# Reading the interface of a MobC minibinder

The target, bacterial mobilisation protein MobC from Oscillospiraceae: MHQLHVMLSEKDYAHLKEQQRRSGLSASALIRSLLADLEIKERPTEMVMQVCRELNAIGNNLNQLAWAANQGAPISVEQLAAIKQTLEQLWHWAKFDSELAEVPRK

The starting binder, 74 residues long: MSEVERSLEEIAEAENRLGEVVEESGIVPPEALREFAKFVDAFIVVITNPSPEAREEFEREKKRFNEAIAALAR

The two are predicted to dock like this:
């Protein structure tokens, strides 16, 4: 037997209590019933691969800029801005990782 | 040049924020994120303080980053 401590918003807590009232189940029994029927999808492999592709794209940009700088070429501020934009897109992705591409569909 | 320096600071800040969020979310293993951060840092040094040593470190971190990413694809 294991204990679990969770934090719920007021809205979610009220919903839990209503579901307990309607079902006659304790919070533990309700959770066990949901787990018995629940098949949680793994974080999609495509999400991981998409992040890897974006990191690879940044890496290629860094390599190109470093090579150009070594050849005496001026540093492209535009390419630096593109790298920054990609990092920010990844940040938004990671911040809302299950929500950005997959969660709202289900 | 000051535009370049500002851009590099913005990249470093964006990378740091990404690292914090990724560690919380777990979407990327910590090893790959650490190698990416080192690669970004080595890049910044190559741009701001070029030297043969900086270039060697950049190539070393590039290789480590590429290996970390390849491991994720398996």
């Amino acid at each position: 037997m294991h204990q679990l401590h969770v934090m719920l918003s007021e809205k979610d807590y009220a919903h839990l209590k209503e579901q307990q009232r309607r079902s006659g189940l304790s919070a533990s029994a309700l959770i066990r019933s949901l787990l018995a029927d629940l098949e949680i999808k793994e974080r999609p492999t495509e999400m991981v691969m998409q992040v890897c592709r974006e990191l690879n794209a940044i890496g290629n940009n860094l390599n190109q800029l470093a090579w150009a700088a070594n050849q005496g070429a001026p540093i492209s501020v535009e390419q630096l801005a593109a790298i920054k934009q990609t990092l920010e897109q990844l940040w938004h992705w990671a911040k809302f990782d299950s929500e950005l591409a997959e969660v709202p569909r289900k | 040049m000051s535009e370049v320096e500002r851009s590099l600071e913005e990249i470093a800040e964006a990378e740091n924020r990404l690292g914090e969020v990724v560690e919380e979310s777990g979407i990327v293993p910590p090893e790959a994120l650490r190698e990416f951060a080192k690669f970004v840092d080595a890049f910044i040094v190559v741009i701001t303080n070029p030297s043969p040593e900086a270039r060697e470190e950049f190539e070393r971190e590039k290789k480590r980053f590429n290996e970390a990413i390849a491991a994720l694809a398996r």

The site is a mostly helical, largely hydrophobic surface running roughly from target R43 to K95, and the binder meets it with three helices and a loop. Every structure and outcome here comes from prediction, so real binding may differ. Each variant is compared with the parent sequence, the best design so far. Swaps always name binder residues.

## Variant 1

Problem: Do S7W, G26E and I27Q weaken the interaction?

Solution: No, the predicted interaction is essentially unaffected, and the parent sequence stays. In helix 1, W7 reaches beyond target L80 to V77, A81 and K84. In the loop, Q27 keeps target D97 but loses R43 and A94, while E26 finds no lasting partner. Gains and losses may cancel.

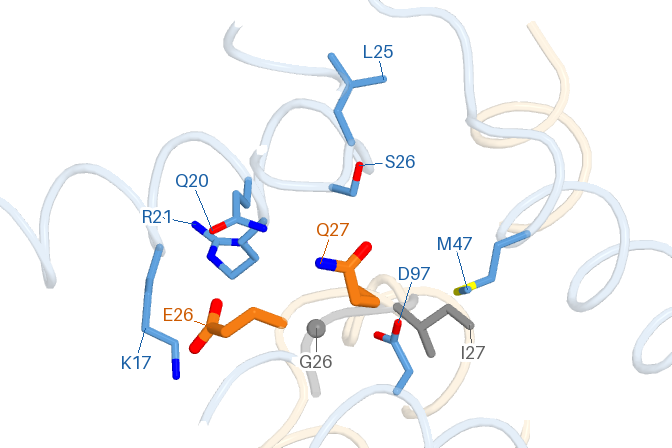
I27Q and G26E near target M47 and D97, with the old binder overlaid on the new pose; old side chains are gray, new ones orange and target residues blue. Only one of the repeated predictions is pictured each time, with dashes for its possible hydrogen bonds; the description keeps to bonds found in a majority of the models.

## Variant 2

Problem: I11D, S25D and R55S: good idea or bad idea for binding?

Solution: Bad idea; predicted binding drops sharply, with no reliable pose. I11 normally rests against target L80, I83 and K84, where a short, charged aspartate probably fits poorly. Replacing R55, which meets target N70, or the peripheral S25 may also contribute.

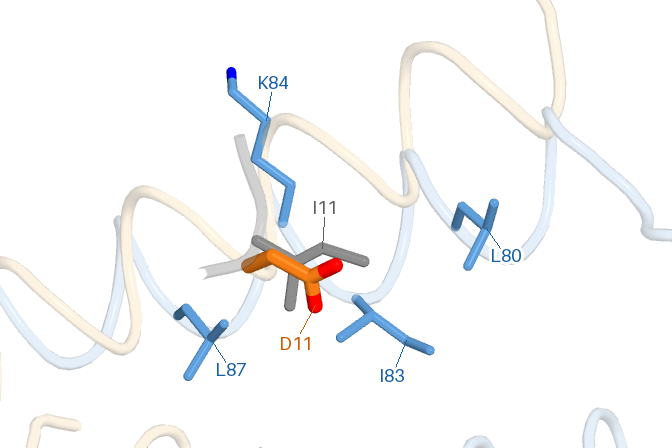
I11D beside target L80, I83 and K84, overlaid on the earlier pose.

## Variant 3

Problem: Consider L18G, K62R and N66T. Do they raise, lower or preserve binding?

Solution: They lower it greatly in the prediction, and no arrangement is convincing. Glycine removes the side chain covering target L90 and W91 and may loosen helix 1. Helix 3 changes too: the parent's K62 hydrogen-bonds to target N63, though N66 only grazes target N56.

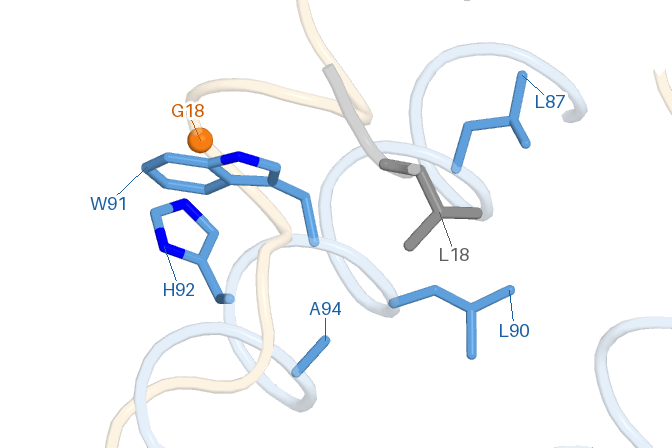
L18G beside target L90 and W91, overlaid on the earlier pose.

## Variant 4

Problem: Can you tell me how binding shifts, if at all, with L8V, E15D and R17L?

Solution: Predicted binding shifts downward, and the binder sits differently. V8 leaves target L80 for L62 and A66. D15 moves against target L55 and I58, hydrogen-bonding to the G59 backbone, while L17 has no regular contact. An acid on that hydrophobic surface is plausibly costly.

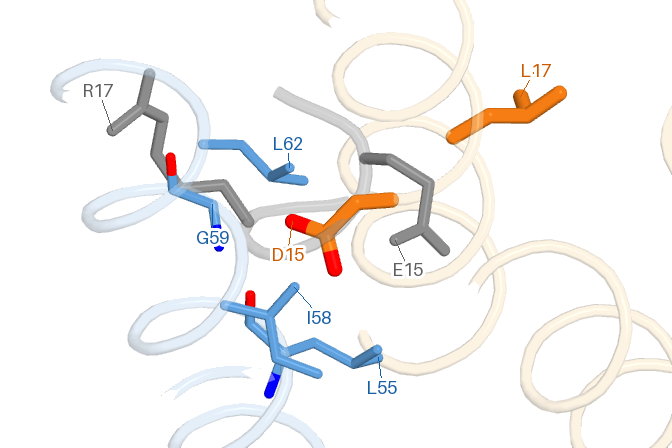
E15D and R17L with target L55, I58, G59 and L62, the old binder overlaid on the new pose.

## Variant 5

Problem: Is the effect of L8M, A14L and E15F on affinity positive, negative or null?

Solution: Strongly negative, as modelled, with no trustworthy pose. In the parent sequence, L8 meets target L80, A14 sits against target L87, and E15 brushes that same leucine. Enlarging both 14 and 15 may crowd helix 1 off the surface.

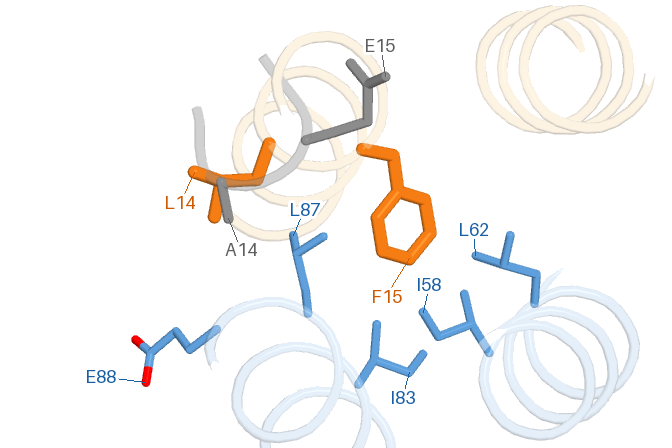
A14L and E15F near target I83, L87 and E88.

## Variant 6

Problem: Tell me whether E15K, L72V and A73M leave binding better or worse.

Solution: Much better, by prediction, and all three swaps enter the parent sequence. At the end of helix 3, A73 hardly reaches target M49, whereas the long, flexible M73 lies against both M49 and C52. V72 keeps target C52, and K15 remains marginal beside target L87. Covering the sulfur-containing patch is a likely benefit, though no swap is tested alone.

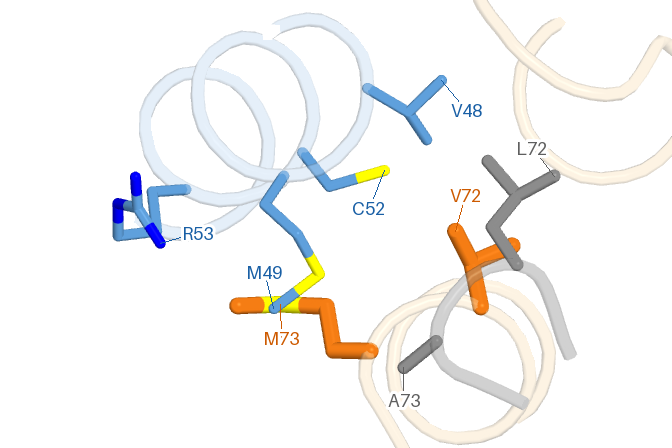
A73M and L72V beside target M49, C52 and R53.

## Variant 7

Problem: Do V40L, F43Y and I69T weaken the interaction?

Solution: Yes, the predicted interaction weakens greatly. In helix 2, L40 gains a firmer contact with target L62, but Y43 loses target L80. T69 exchanges packing on target C52 and L55 for contact and a hydrogen bond with N56, perhaps poor compensation for the lost hydrophobic cover.

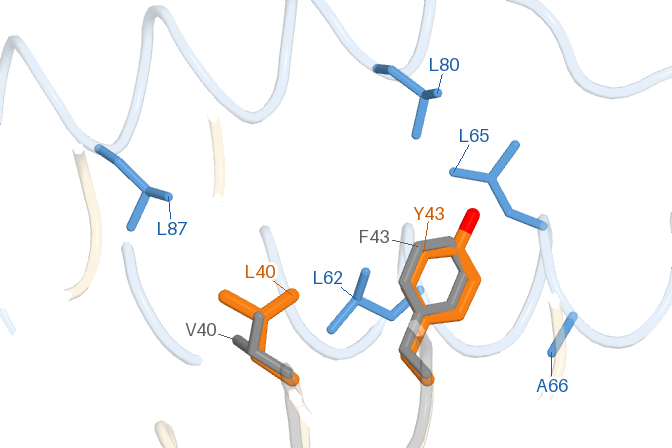
F43Y and V40L near target L62, L65, A66 and L80.

## Variant 8

Problem: S7L, V21L and I47V: good idea or bad idea?

Solution: Neither, really. Predicted binding holds steady, so the parent sequence stays. L7 adds target V77 and A81 to L80. L21 keeps target W91, A94 and K95, and V47 keeps target I75. These conservative swaps at 21 and 47 seem to do the same jobs as before.

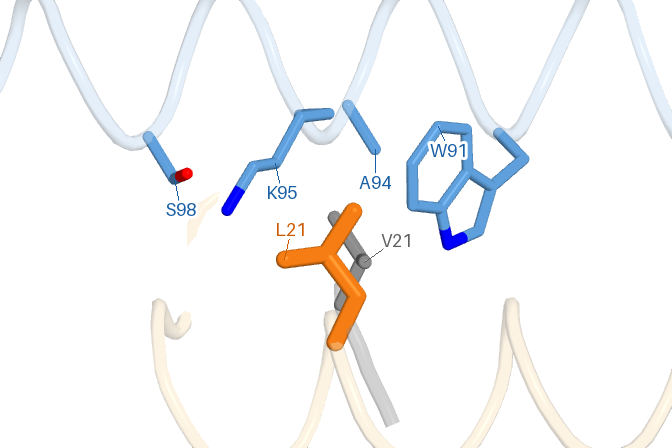
V21L beside target W91, A94 and K95.

## Variant 9

Problem: Consider I11K, L18R and V21I. Do they raise, lower or preserve binding?

Solution: They lower predicted binding severely, leaving the pose uncertain. V21I is chemically mild, but the other swaps bring positive charges to where I11 covers target L80 and I83, and L18 covers target L90 and W91. Burying those charges is probably expensive.

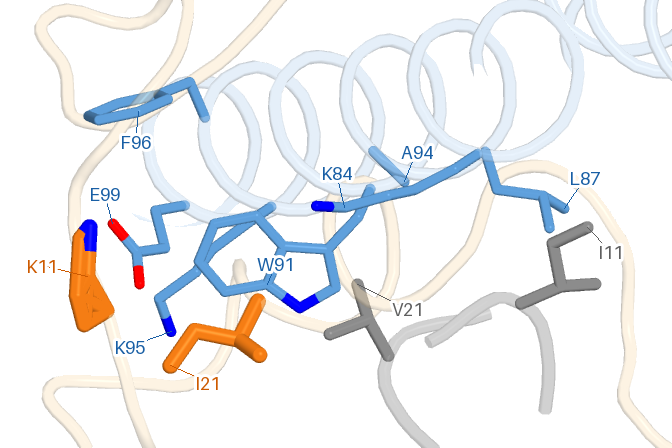
I11K and V21I near target K84, L87, W91 and K95, overlaid on the earlier pose.

## Variant 10

Problem: How does binding shift, if at all, with R17A, F43E and R55L?

Solution: It shifts far downward in the prediction. A17, like R17, only skims target W91, and L55 adds target W67 to N70. E43 loses target L80 and hydrogen-bonds to the A66 backbone, but its charge lies against target L62 and L65, which may outweigh those gains.

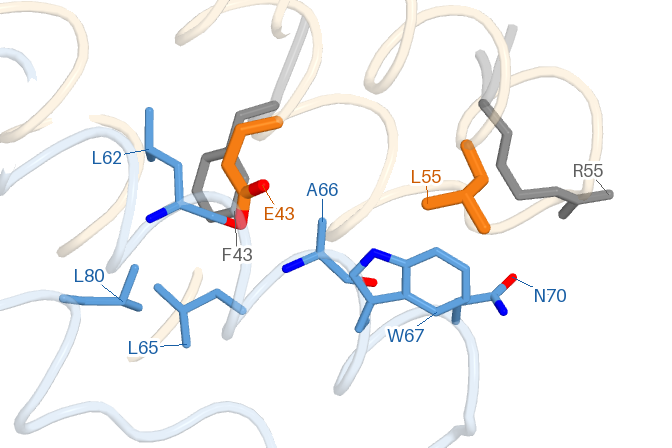
F43E and R55L near target L62, L65, A66, W67 and N70.

## Variant 11

Problem: Is the effect of E3I, L18W and F43W positive, negative or null?

Solution: Predicted affinity takes a large negative turn. I3 loses target V77, W18 abandons target L90 and W91 for L55, and W43 retains target L62 and L65 without A66 or L80. The bulky tryptophans may prevent the helices from settling.

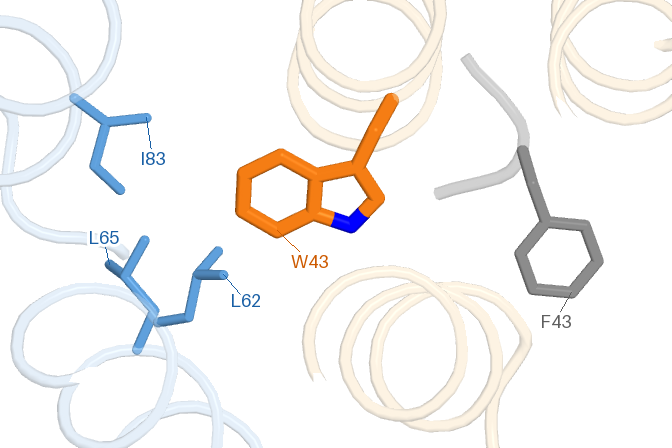
F43W near target L62, L65 and I83, with the old binder overlaid on the new pose.

## Variant 12

Problem: Tell me whether I11K, K62Q and M73F leave binding better or worse.

Solution: Far worse, as computed, without a dependable pose. Lysine again replaces the isoleucine facing target L80 and I83, a recurring suspect. The swaps also alter the hydrogen-bond partner of target N63 and put a rigid ring where methionine meets target M49 and C52.

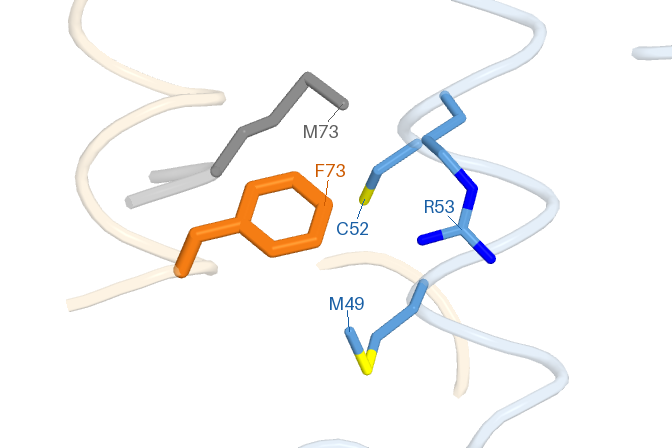
M73F beside target M49, C52 and R53.

## Variant 13

Problem: Do V22L, F43T and R74S weaken the interaction?

Solution: No, the predicted interaction tightens, and all three swaps join the parent sequence. V22 only brushes target A94, while L22 reaches target V51. The smaller T43 keeps just target L62, but binder V46 now meets target A66 and binder I47 meets target L65. Shrinking 43 may let its neighbours close in. Position 74 has no stable target contact either way.

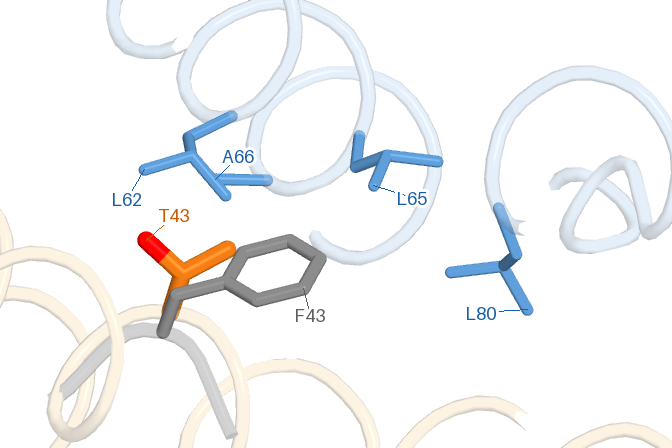
F43T near target L62, L65, A66 and L80.

## Variant 14

Problem: I27L, I47L and M73L: good idea or bad idea?

Solution: Neither; predicted binding is about equal, and the parent sequence stays. L27 gives up packing on target R43, V48 and V51, only grazing V48 and S98. L47 keeps target L65 and I75, while L73 keeps target M49 and C52 and adds R53. Leucine appears an adequate substitute at 47 and 73.

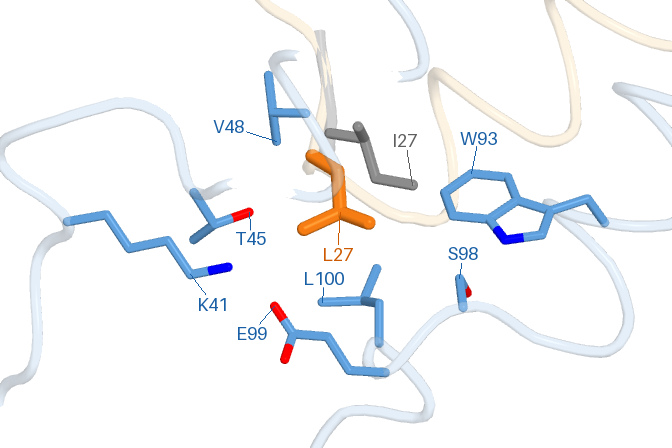
I27L near target V48, W93 and S98.

## Variant 15

Problem: Consider L22F, F58Q and F65Q. Do they raise, lower or preserve binding?

Solution: They lower predicted binding. F22 adds target A94 to V51, but Q58 keeps target A66 without N63, and Q65 largely withdraws from target L55 and N56. Hydrogen bonds to target N63 and N70 also disappear. Glutamine probably cannot replace the broad rings of helix 3.

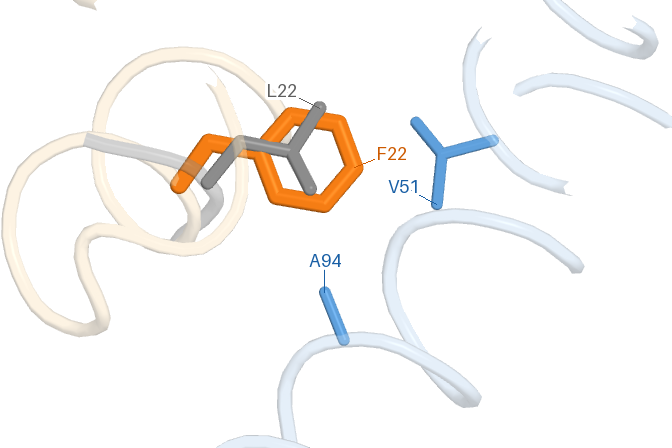
L22F beside target V51 and A94.

## Variant 16

Problem: Can you say how binding shifts, if at all, with E3F, F65L and I69R?

Solution: Downward, according to the prediction. F3 still meets target V77, but L65 no longer holds target L55 or N56. R69, like T69 earlier, leaves target C52 and L55 to hydrogen-bond with N56. Both helix 3 swaps uncover target L55, a likely cost.

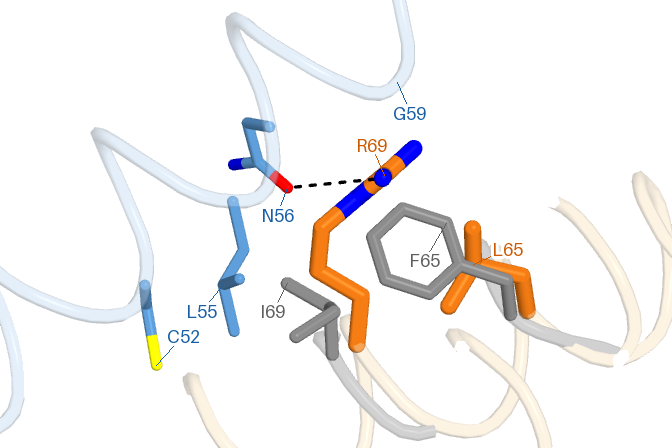
I69R and F65L near target C52, L55 and N56.

## Variant 17

Problem: Is the effect of L18F, K62R and I69F positive, negative or null?

Solution: Strongly negative for predicted affinity. F18 adds target L55 and L87 to L90 and W91, and F69 keeps target C52 and L55. R62 touches target N63 without the hydrogen bond. Binder L22 and V28 lose target V51, and binder I47 loses target L65, so the larger rings may prop the interface apart.

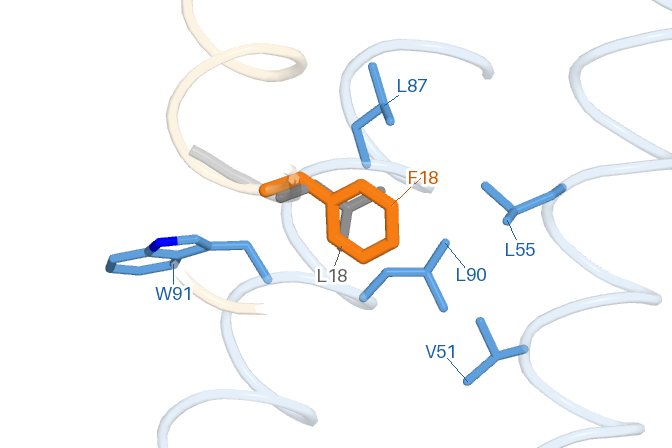
L18F among target V51, L55, L87, L90 and W91.

## What this target wants

The best design is variant 13, which carries E15K, V22L, F43T, L72V, A73M and R74S and is predicted to bind far better than the start, with a confidently modelled interface.

Its sequence: MSEVERSLEEIAEAKNRLGEVLEESGIVPPEALREFAKFVDATIVVITNPSPEAREEFEREKKRFNEAIAAVMS

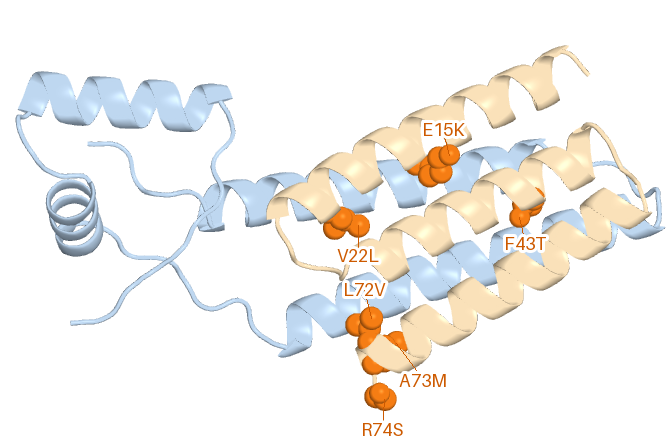
The final complex, with the target pale blue, the binder pale orange and side chains that differ from the start as orange spheres.

Because the swaps come in groups, single-position preferences are inferences. In helix 1, the predictions favor medium aliphatic side chains: I11 against target L80 and I83, L18 against target L90 and W91, and L22 against target V51, with a small A14 beside target L87.

In helix 2, the unchanged F36 and F39 cover the target from L55 to L62, and a compact threonine suits 43. In helix 3, the predictions favor rings at 58 and 65, K62 hydrogen-bonding to target N63, I69 on target C52 and L55, and methionine or leucine at 73 over target M49.

Positions 7, 21, 27 and 47 appear more forgiving. The predictions discourage charge at 11, 18 or 43, glycine or rings at 18, larger rings at 43, and trading hydrophobic packing at 69 for a hydrogen bond.